# Antibody substitutions against the DinI-like protein Z3305/ECs2939

The starting design is an antibody Fv modelled against the DinI-like protein Z3305/ECs2939, from prophage CP-933V of Escherichia coli O157:H7.

Target: MRVEICIAKEKITKMPNGAVDALKEELTRRISKRYDDVEVIVKATSNDGLSVTRTADKDSAKTFVQETLKDTWESADEWFVR

Starting design: VH: QVQLVQSGAEVKKPGSSVKVSCKASGYTFTDYLMHWVRQAPGQGLEWMGEINPENGNTDYNQRFKGRVTITADESTSTAYMELSSLRSEDTAVYYCARDYNFPSFFPGIWGQGTLVTVSS VL: DIVMTQTPLSLSVTPGQPASISCRSSQSLQESPFYRYLHWYLQKPGQSPQLLIYEISRRASGVPDRFSGSGSGTDFTLKISRVEAEDVGVYYCMQDLQLPLTFGQGTKLEIK

Structure prediction before any mutation:
Amino acid sequence: MRVEICIAKEKITKMPNGAVDALKEELTRRISKRYDDVEVIVKATSNDGLSVTRTADKDSAKTFVQETLKDTWESADEWFVR
Amino acid sequence: QVQLVQSGAEVKKPGSSVKVSCKASGYTFTDYLMHWVRQAPGQGLEWMGEINPENGNTDYNQRFKGRVTITADESTSTAYMELSSLRSEDTAVYYCARDYNFPSFFPGIWGQGTLVTVSS
Amino acid sequence: DIVMTQTPLSLSVTPGQPASISCRSSQSLQESPFYRYLHWYLQKPGQSPQLLIYEISRRASGVPDRFSGSGSGTDFTLKISRVEAEDVGVYYCMQDLQLPLTFGQGTKLEIK
């Protein structure tokens, strides 16, 4: 399963050093609890976005990944401690 | 815990400049953006701009057209806002505000405010 | 710039009664997969503003559960289920979809 997370360039440039890598690692950890062979890619783009591919159950996978992303984003103090 | 302590009130003449300081404590200064927001007497809130103390990158409200300069000094954990070519309508309380929590990039924790009065 | 319009601009409420404040944006505050671009602040008399609600409906730390936020698109609402004396002040909505960050003009809440 491949997960592409697009973060608006405006947000990416404001993120502290190491935060993008930490987000990628934490999302990989959380998504891997339910799906095998998870690859998480984070890109700087003009708009926020989410794409889930290379899975047989795209609708359920996308819903799970979107909820996981939202929870992870809202809980940054749990996985990015400075 | 987290505190933003601003410099004291100032009285300035039209055409001069003012530089307000905001000293941060209780957190890692470079981990959060610092915003500047002003409030004219009896009026609402107006965002002036922001700085990323990690790299010095700034974004400004175009209404101020380069009259505003926002800086940060990592060694003292202090942010500064300088407003030049002061006019009477620049009379306001000026606030610094830190981002709420990563990954939020909006004002969350506010300083006590600094009154700047511009009069002849 | 995105214009934020609040209604009413002031309201007077009997303690223990509900209050509701509306905020409308001049363009849709489109939701991302993981972020909401509408926030609420309270400025108590003589104090700095404080974050009250973020991302439409999330209470900031220490904010009582009698405060709730809702809405989507261009229309957003802050509700106080039972107003208390400590709730007096000016309430502002704010958007962070685009720079500059912009606030509504404020809603003054008073106790009858």
């Amino acid at each position: 399963m491949r997960v592409e997370i697009c973060i608006a360039k405006e947000k990416i440039t404001k993120m502290p050093n190491g935060a993008v890598d930490a987000l990628k690692e934490e999302l990989t950890r959380r998504i891997s609890k339910r799906y095998d062979d998870v690859e998480v890619i984070v890109k700087a783009t003009s708009n926020d976005g989410l794409s889930v591919t290379r899975t047989a159950d795209k609708d359920s996978a996308k819903t799970f990944v979107q909820e996981t992303l939202k929870d992870t984003w809202e809980s940054a103090d749990e996985w990015f401690v400075r | 815990q987290v505190q933003l302590v601003q410099s004291g009130a100032e009285v300035k003449k039209p055409g001069s400049s003012v530089k307000v300081s905001c000293k941060a404590s209780g957190y890692t200064f470079t981990d959060y953006l610092m915003h500047w927001v002003r409030q004219a007497p009896g009026q609402g809130l107006e965002w002036m701009g922001e700085i990323n103390p990690e790299n010095g990158n700034t974004d400004y409200n175009q209404r101020f057209k380069g009259r505003v300069t926002i800086t940060a000094d990592e060694s003292t954990s202090t942010a500064y806002m300088e407003l030049s070519s002061l006019r009477s309508e620049d009379t306001a309380v000026y606030y610094c505000a830190r981002d709420y929590n990563f990954p939020s990039f909006f004002p969350g924790i506010w300083g006590q405010g600094t009154l700047v009065t511009v009069s002849s | 710039d995105i214009v934020m319009t609040q209604t009413p601009l002031s309201l007077s409420v009997t303690p223990g009664q509900p209050a509701s404040i509306s905020c409308r944006s001049s363009q849709s505050l489109q939701e991302s997969p993981f972020y909401r671009y509408l926030h609420w602040y309270l400025q108590k008399p003589g104090q700095s503003p404080q974050l009250l609600i973020y991302e439409i409906s999330r209470r900031a730390s220490g904010v009582p559960d009698r405060f709730s936020g809702s809405g989507s698109g261009t229309d957003f609402t802050l509700k106080i289920s039972r107003v208390e004396a400590e709730d007096v002040g000016v309430y502002y909505c704010m958007q962070d979809l685009q720079l500059p960050l912009t606030f509504g003009q404020g809603t003054k809440l008073e106790i009858k």

Numbering is sequential along each chain, and antibody residues are marked heavy or light. CDR-H3 lies against target K11, K14, M15, P16, A19, W73, A76 and F80. The other heavy loops reach K14, N17 and R82, while CDR-L1 covers the surface around D48 and CDR-L2 meets E74.

All structures and binding effects here come from computation, not experiment. Each design is built on and compared with the reference, the best design so far, which is initially the starting design.

## Light L101Y

Problem: Light L101, in CDR-L3, has no steady contact with the target. Is there any binding benefit from tyrosine?

Solution: No benefit and no harm are predicted. The tyrosine hydrogen-bonds to target K11 and K14, but these bonds may only repay the cost of displacing water. The reference stays.

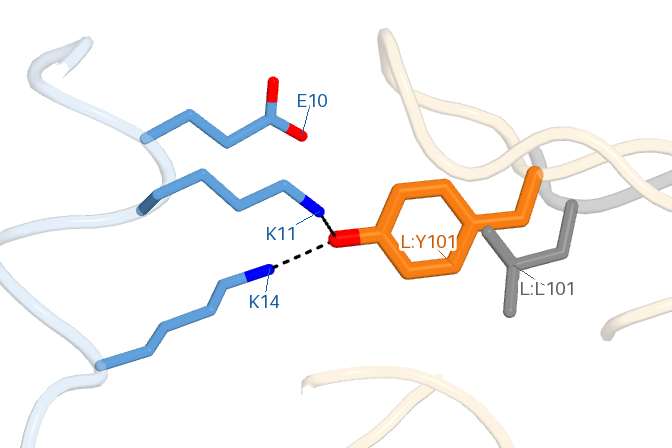
Light L101Y near target E10, K11 and K14, with the old side chain gray, the new one orange and target residues blue. Each close-up shows one of several predicted models, with close polar atoms joined by dashes; only those that persist from model to model count as bonds in the text.

## Heavy L33Y and heavy F102P

Problem: Heavy L33, in CDR-H1, touches target K14. Heavy F102, in CDR-H3, rests against M15, P16, A19, A76 and F80. Does changing them to tyrosine and proline help or harm binding?

Solution: It harms predicted binding. No reliable bound structure emerges, and this design alone cannot divide the blame between the substitutions.

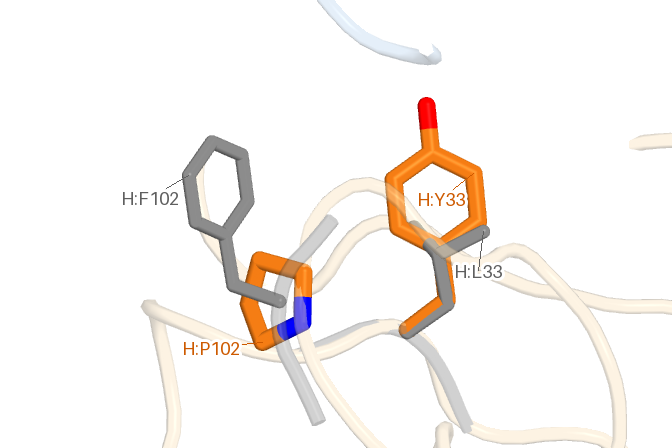
Heavy L33Y and F102P, with the old binder laid onto the new pose.

## Heavy E50V

Problem: Heavy E50, in CDR-H2, forms a salt bridge with target K14. What is the verdict on valine?

Solution: Unfavorable: weaker binding is predicted, and the antibody's placement becomes uncertain. Valine cannot balance the lysine's charge, which probably accounts for the loss.

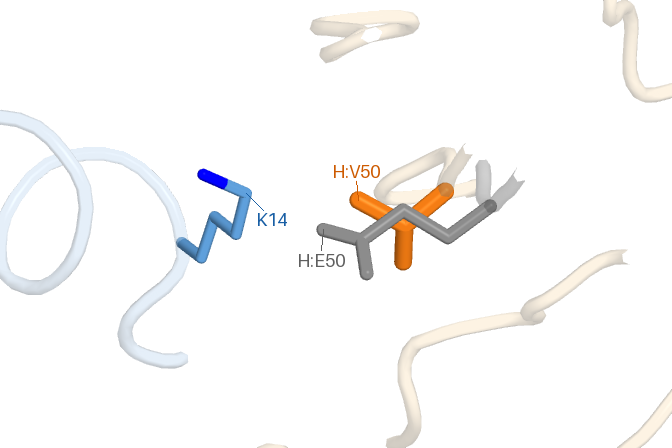
Heavy E50V beside target K14.

## Heavy F102P

Problem: Heavy F102 spans the target patch around P16 and F80. If proline here is the only substitution, do we lose affinity?

Solution: Yes, computed affinity falls, with no dependable model of the complex. In this reference, the loop seems to need the ring's broad nonpolar contact, or to tolerate poorly a proline next to heavy P103.

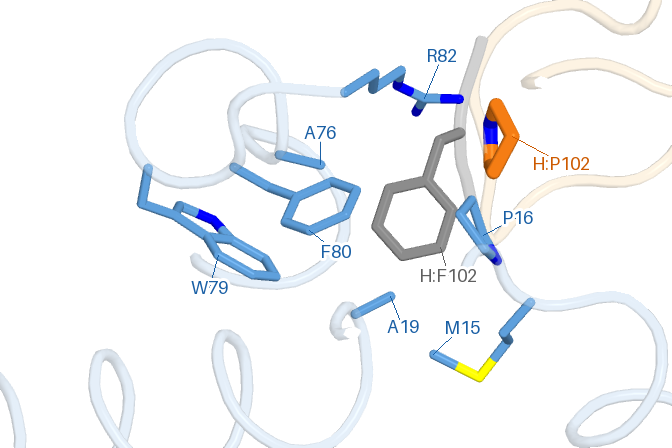
Heavy F102P among target M15, P16, A19, A76, W79, F80 and R82.

## Heavy P107L and light Y35F

Problem: Heavy P107, in CDR-H3, makes no lasting target contact, while light Y35, in CDR-L1, leans on target K11. Is this pair of substitutions positive, negative or null for affinity?

Solution: Negative, the prediction suggests, and the binding mode is unresolved. The proline may shape its loop, or the tyrosine hydroxyl may matter, but neither is tested alone.

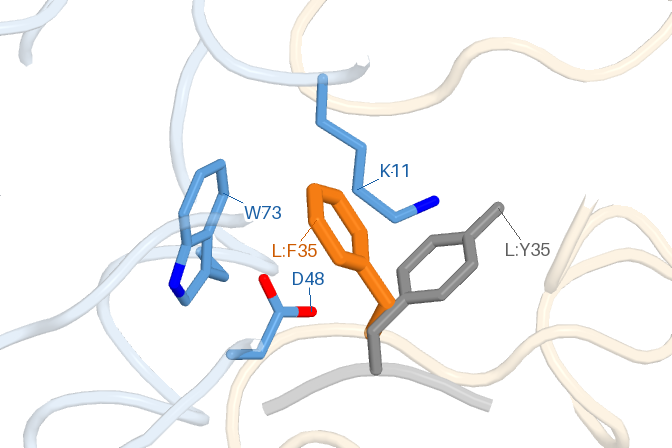
Light Y35F near target K11, D48 and W73.

## Heavy E54N

Problem: Heavy E54, in CDR-H2, hydrogen-bonds to target N17. Compared with the reference, does the asparagine version bind better?

Solution: No, modelled binding is on a par, and the reference stays. Asparagine hydrogen-bonds to both N17 and R82, suggesting that a negative charge is dispensable here.

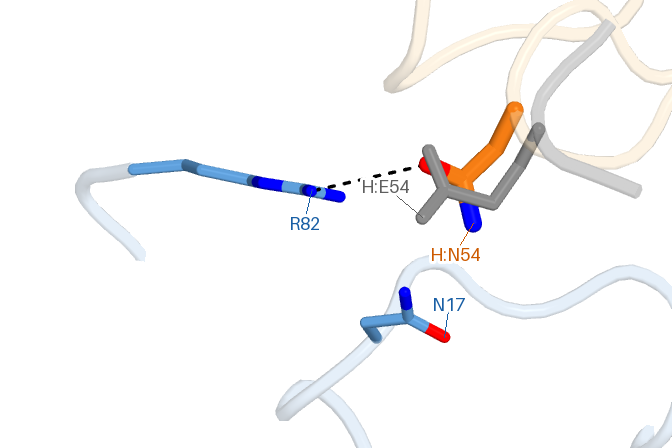
Heavy E54N with target N17 and R82.

## Light R58N

Problem: Light R58, in CDR-L2, forms a salt bridge with target E74 but lies near the like charge of K70. Does asparagine bring any benefit?

Solution: Neither benefit nor harm is predicted, so arginine stays. Asparagine hydrogen-bonds to E74, and the lost attraction may be offset by the removal of repulsion from K70.

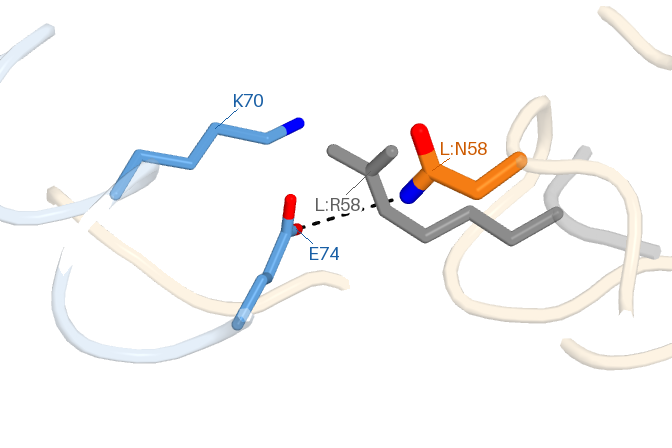
Light R58N with target K70 and E74.

## Light L97K

Problem: Light L97, in CDR-L3, does not consistently touch the target. Does lysine help or harm?

Solution: It harms computed binding and leaves no trustworthy pose. Target contacts do not explain this, though a new charge could disturb the packing of the antibody's own loops.

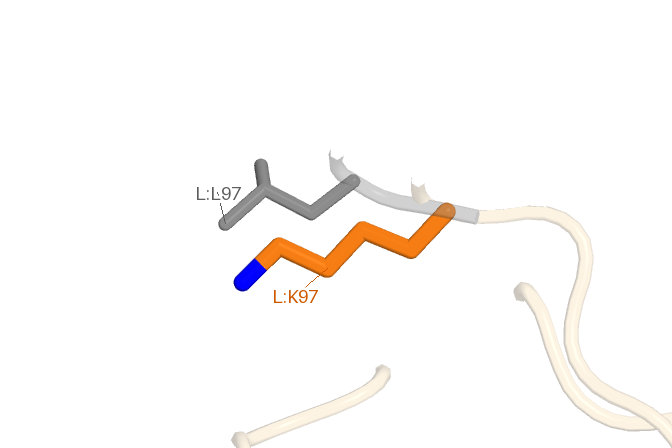
Light L97K, with no target residue near enough to be drawn.

## Heavy P103D

Problem: Heavy P103, in CDR-H3, sits against target W73. What is the verdict on aspartate?

Solution: Unfavorable: binding is expected to weaken, and the complex cannot be modelled with confidence. A carboxylate is probably costly to bury beside the largely nonpolar tryptophan.

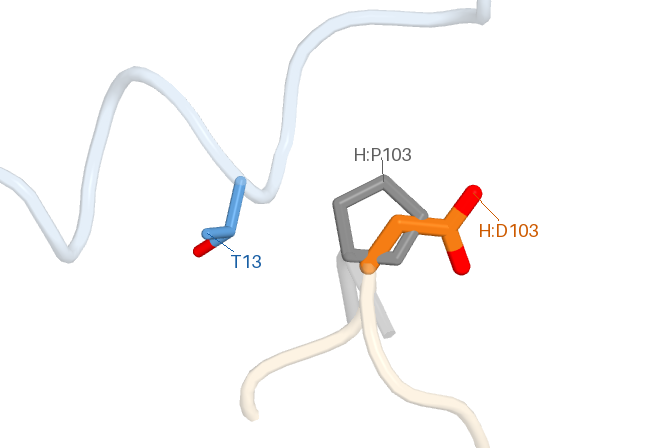
Heavy P103D near target T13, with the old binder laid onto the new pose.

## Heavy F102Y and light P33S

Problem: Heavy F102 covers the target patch around P16 and F80. Light P33, in CDR-L1, meets target D48, G49, L50 and Q66. If we make both substitutions, do we lose affinity?

Solution: Yes, predicted affinity falls, and the new contacts cannot be read reliably. Each substitution puts a hydroxyl where a nonpolar side chain made contact, so either could be responsible.

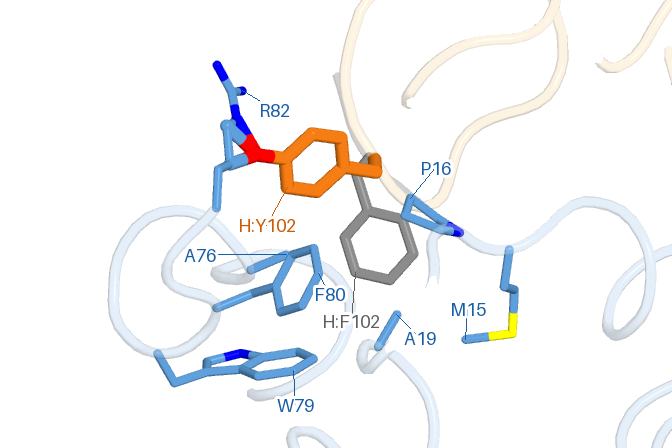
Heavy F102Y among target M15, P16, A19, A76, W79, F80 and R82.

## Heavy P103L

Problem: Heavy P103 touches only W73 on the target. Rate leucine as positive, negative or null for affinity.

Solution: Positive, by a large predicted margin, and this design becomes the reference. Leucine nestles against target M15, W73, A76 and W79, and its backbone hydrogen-bonds to W73. Heavy Y32 also gains a hydrogen bond to target D77. Leucine probably fills a hydrophobic hollow that proline cannot reach, while supplying the backbone NH that proline lacks. Aspartate has that NH too, which points to the nonpolar side chain as decisive.

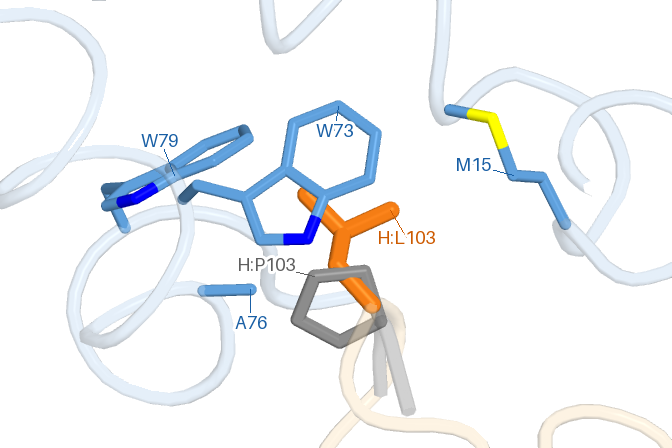
Heavy P103L with target M15, W73, A76 and W79.

## Heavy F102W and light R58Y

Problem: Heavy F102 now contacts target P16, A76, D77 and F80, and light R58 forms salt bridges with D71 and E74. Does the version with tryptophan and tyrosine improve on the reference?

Solution: Yes, modelled binding improves, and both substitutions are carried forward. Tryptophan extends to target A19 and W79 and hydrogen-bonds to the backbone of A76. Tyrosine lies against E74 without the salt bridges. Broader aromatic packing may help, but neither substitution can be credited separately.

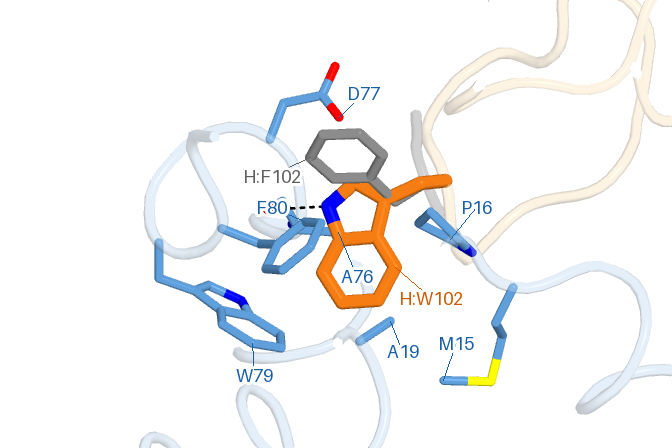
Heavy F102W among target M15, P16, A19, A76, D77, W79 and F80.

## Heavy W102P

Problem: Heavy W102 touches target P16, A19, A76, D77, W79 and F80. Is there any binding benefit from proline?

Solution: Yes, a predicted benefit, making this the new reference. Proline keeps only A76, D77 and F80, while heavy N101 gains contact with target D77 and heavy F105 with M15. Proline at this position hurts the starting design, so context matters. With leucine now at heavy 103, it may hold the loop in a shape that suits the target.

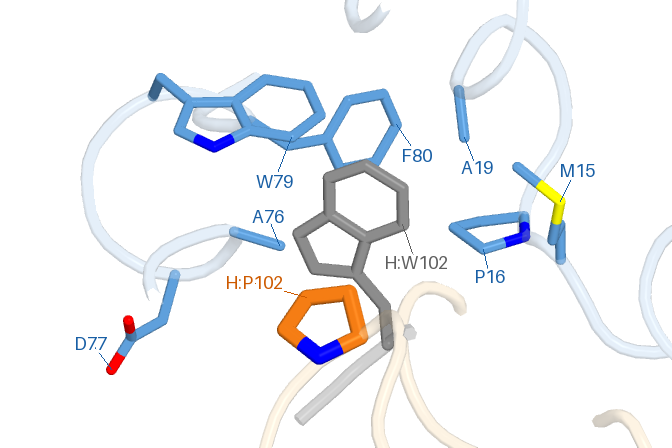
Heavy W102P among target M15, P16, A19, A76, D77, W79 and F80.

## Heavy L33F

Problem: Heavy L33 lies along target K14. Does phenylalanine help or harm?

Solution: It harms predicted binding. The ring still meets K14, heavy S104 gains a hydrogen bond to target E74, and heavy F105 loses M15. These shifts offer no clear explanation, though the larger ring may crowd the site.

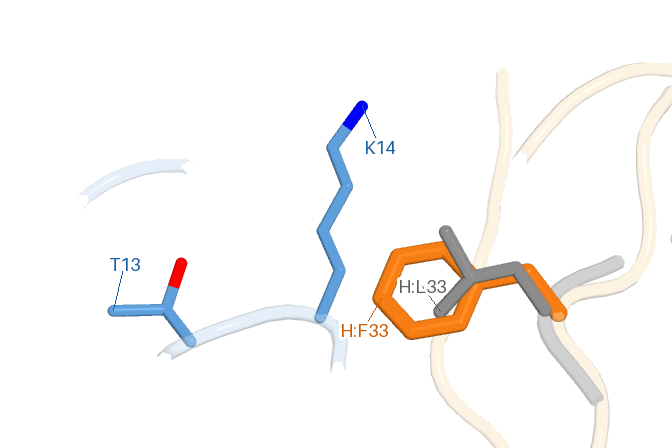
Heavy L33F beside target T13 and K14.

## Heavy P102S and heavy L103I

Problem: Heavy P102 rests on target A76, D77 and F80, and heavy L103 on M15, W73, A76 and W79. What is the verdict on serine and isoleucine together?

Solution: Mildly unfavorable: slightly weaker binding is predicted. Isoleucine retains leucine's contacts, whereas serine touches only target P16. A looser loop or a subtly different fit of isoleucine could each explain the dip.

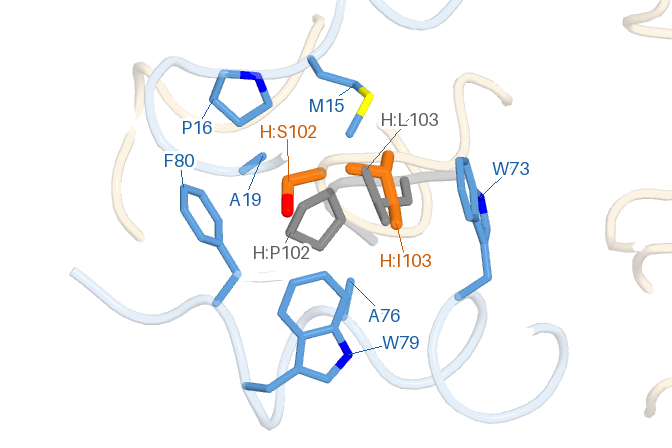
Heavy P102S and L103I among target M15, P16, A19, W73, A76, W79 and F80.

## Heavy E54Y

Problem: Heavy E54 now hydrogen-bonds to the backbone of target N17 and forms a salt bridge with R82. If we substitute tyrosine, do we lose affinity?

Solution: No, computed affinity is kept, and the reference is unchanged. Tyrosine trades those bonds for packing against N17, and light Y54 gains a hydrogen bond to target E74. Heavy 54 again appears tolerant.

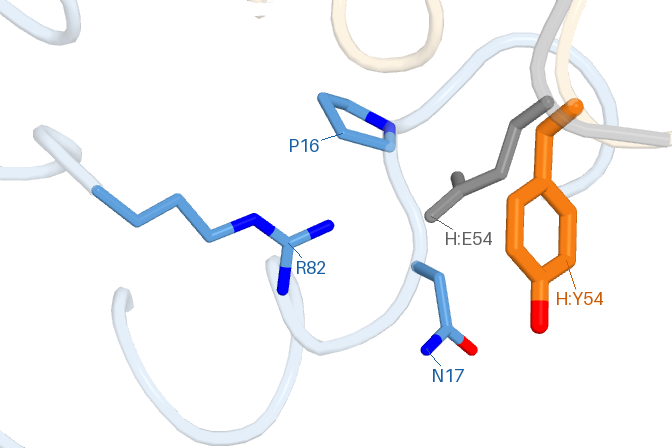
Heavy E54Y near target P16, N17 and R82.

## Heavy F105L and light P33I

Problem: Heavy F105, in CDR-H3, presses against target K11, K14 and M15, and light P33 against D48, G49 and L50. Rate the paired substitutions as positive, negative or null.

Solution: Strongly negative, according to the prediction. Leucine keeps only K14. Isoleucine gives up D48 and reaches Q66, while neighboring light F34 loses target I7 and light Y35 loses K11 and W73. New polar contacts elsewhere apparently cannot replace the lost aromatic packing, though each substitution's share is unknown.

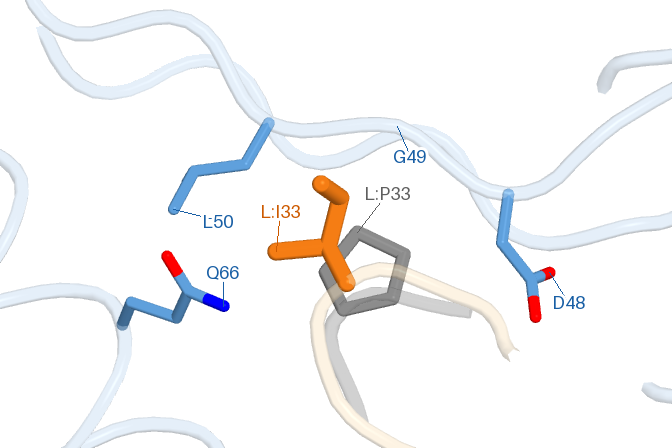
Light P33I with target D48, G49, L50 and Q66.

## Heavy D31N

Problem: Heavy D31, in CDR-H1, touches target F80 and forms a salt bridge with R82. Does the asparagine version bind better than the reference?

Solution: No, predicted binding is about equal, so aspartate stays. Asparagine keeps the F80 contact and hydrogen-bonds to R82, as does the backbone of heavy T30. These bonds seem to stand in for the salt bridge.

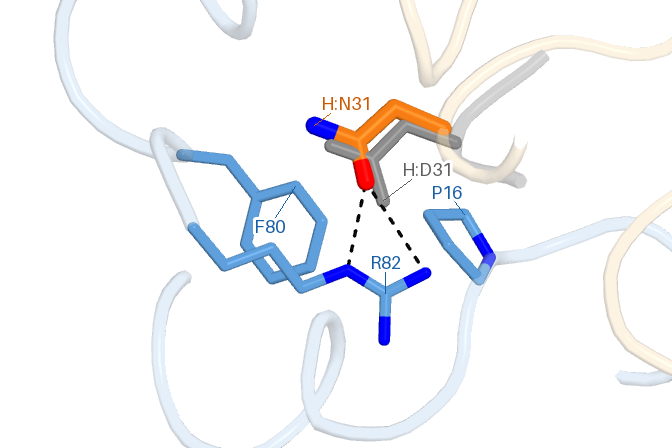
Heavy D31N near target P16, F80 and R82.

## What this target wants from a binder

The best design overall carries heavy F102P, heavy P103L and light R58Y, and is predicted to bind far better than the starting design.

Final design: VH: QVQLVQSGAEVKKPGSSVKVSCKASGYTFTDYLMHWVRQAPGQGLEWMGEINPENGNTDYNQRFKGRVTITADESTSTAYMELSSLRSEDTAVYYCARDYNPLSFFPGIWGQGTLVTVSS VL: DIVMTQTPLSLSVTPGQPASISCRSSQSLQESPFYRYLHWYLQKPGQSPQLLIYEISYRASGVPDRFSGSGSGTDFTLKISRVEAEDVGVYYCMQDLQLPLTFGQGTKLEIK

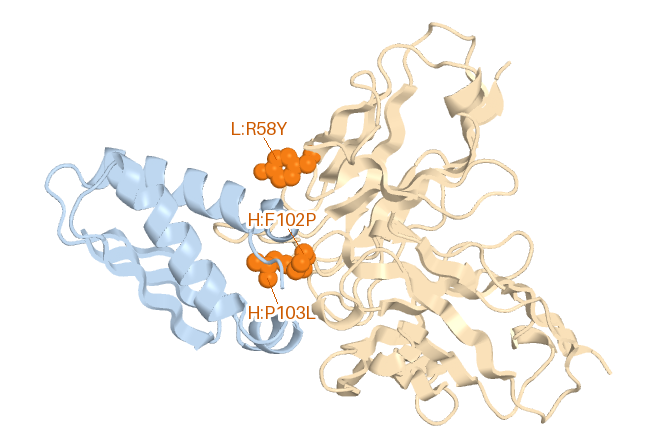
The whole final complex, with the target pale blue, the binder pale orange and side chains that differ from the start as orange spheres.

Above all, the predictions favor a branched hydrophobic side chain at heavy 103, such as leucine, reaching target M15, W73, A76 and W79. With that leucine in place, proline does better than tryptophan at heavy 102 despite touching less of the target, so the two positions are best chosen together.

Around target K14, the models favor an acidic heavy E50 and a modestly sized heavy L33. They also support keeping heavy F105 and the CDR-L1 rings of light P33, F34 and Y35, although that evidence comes from contacts and paired substitutions. Charge appears optional at heavy 31, heavy 54 and light 58, where neutral side chains able to hydrogen-bond or pack are accepted.

The predictions argue against aspartate at heavy 103, prolines at both heavy 102 and 103, an aromatic ring at heavy 33, valine in place of the acid at heavy 50, and lysine at light 97.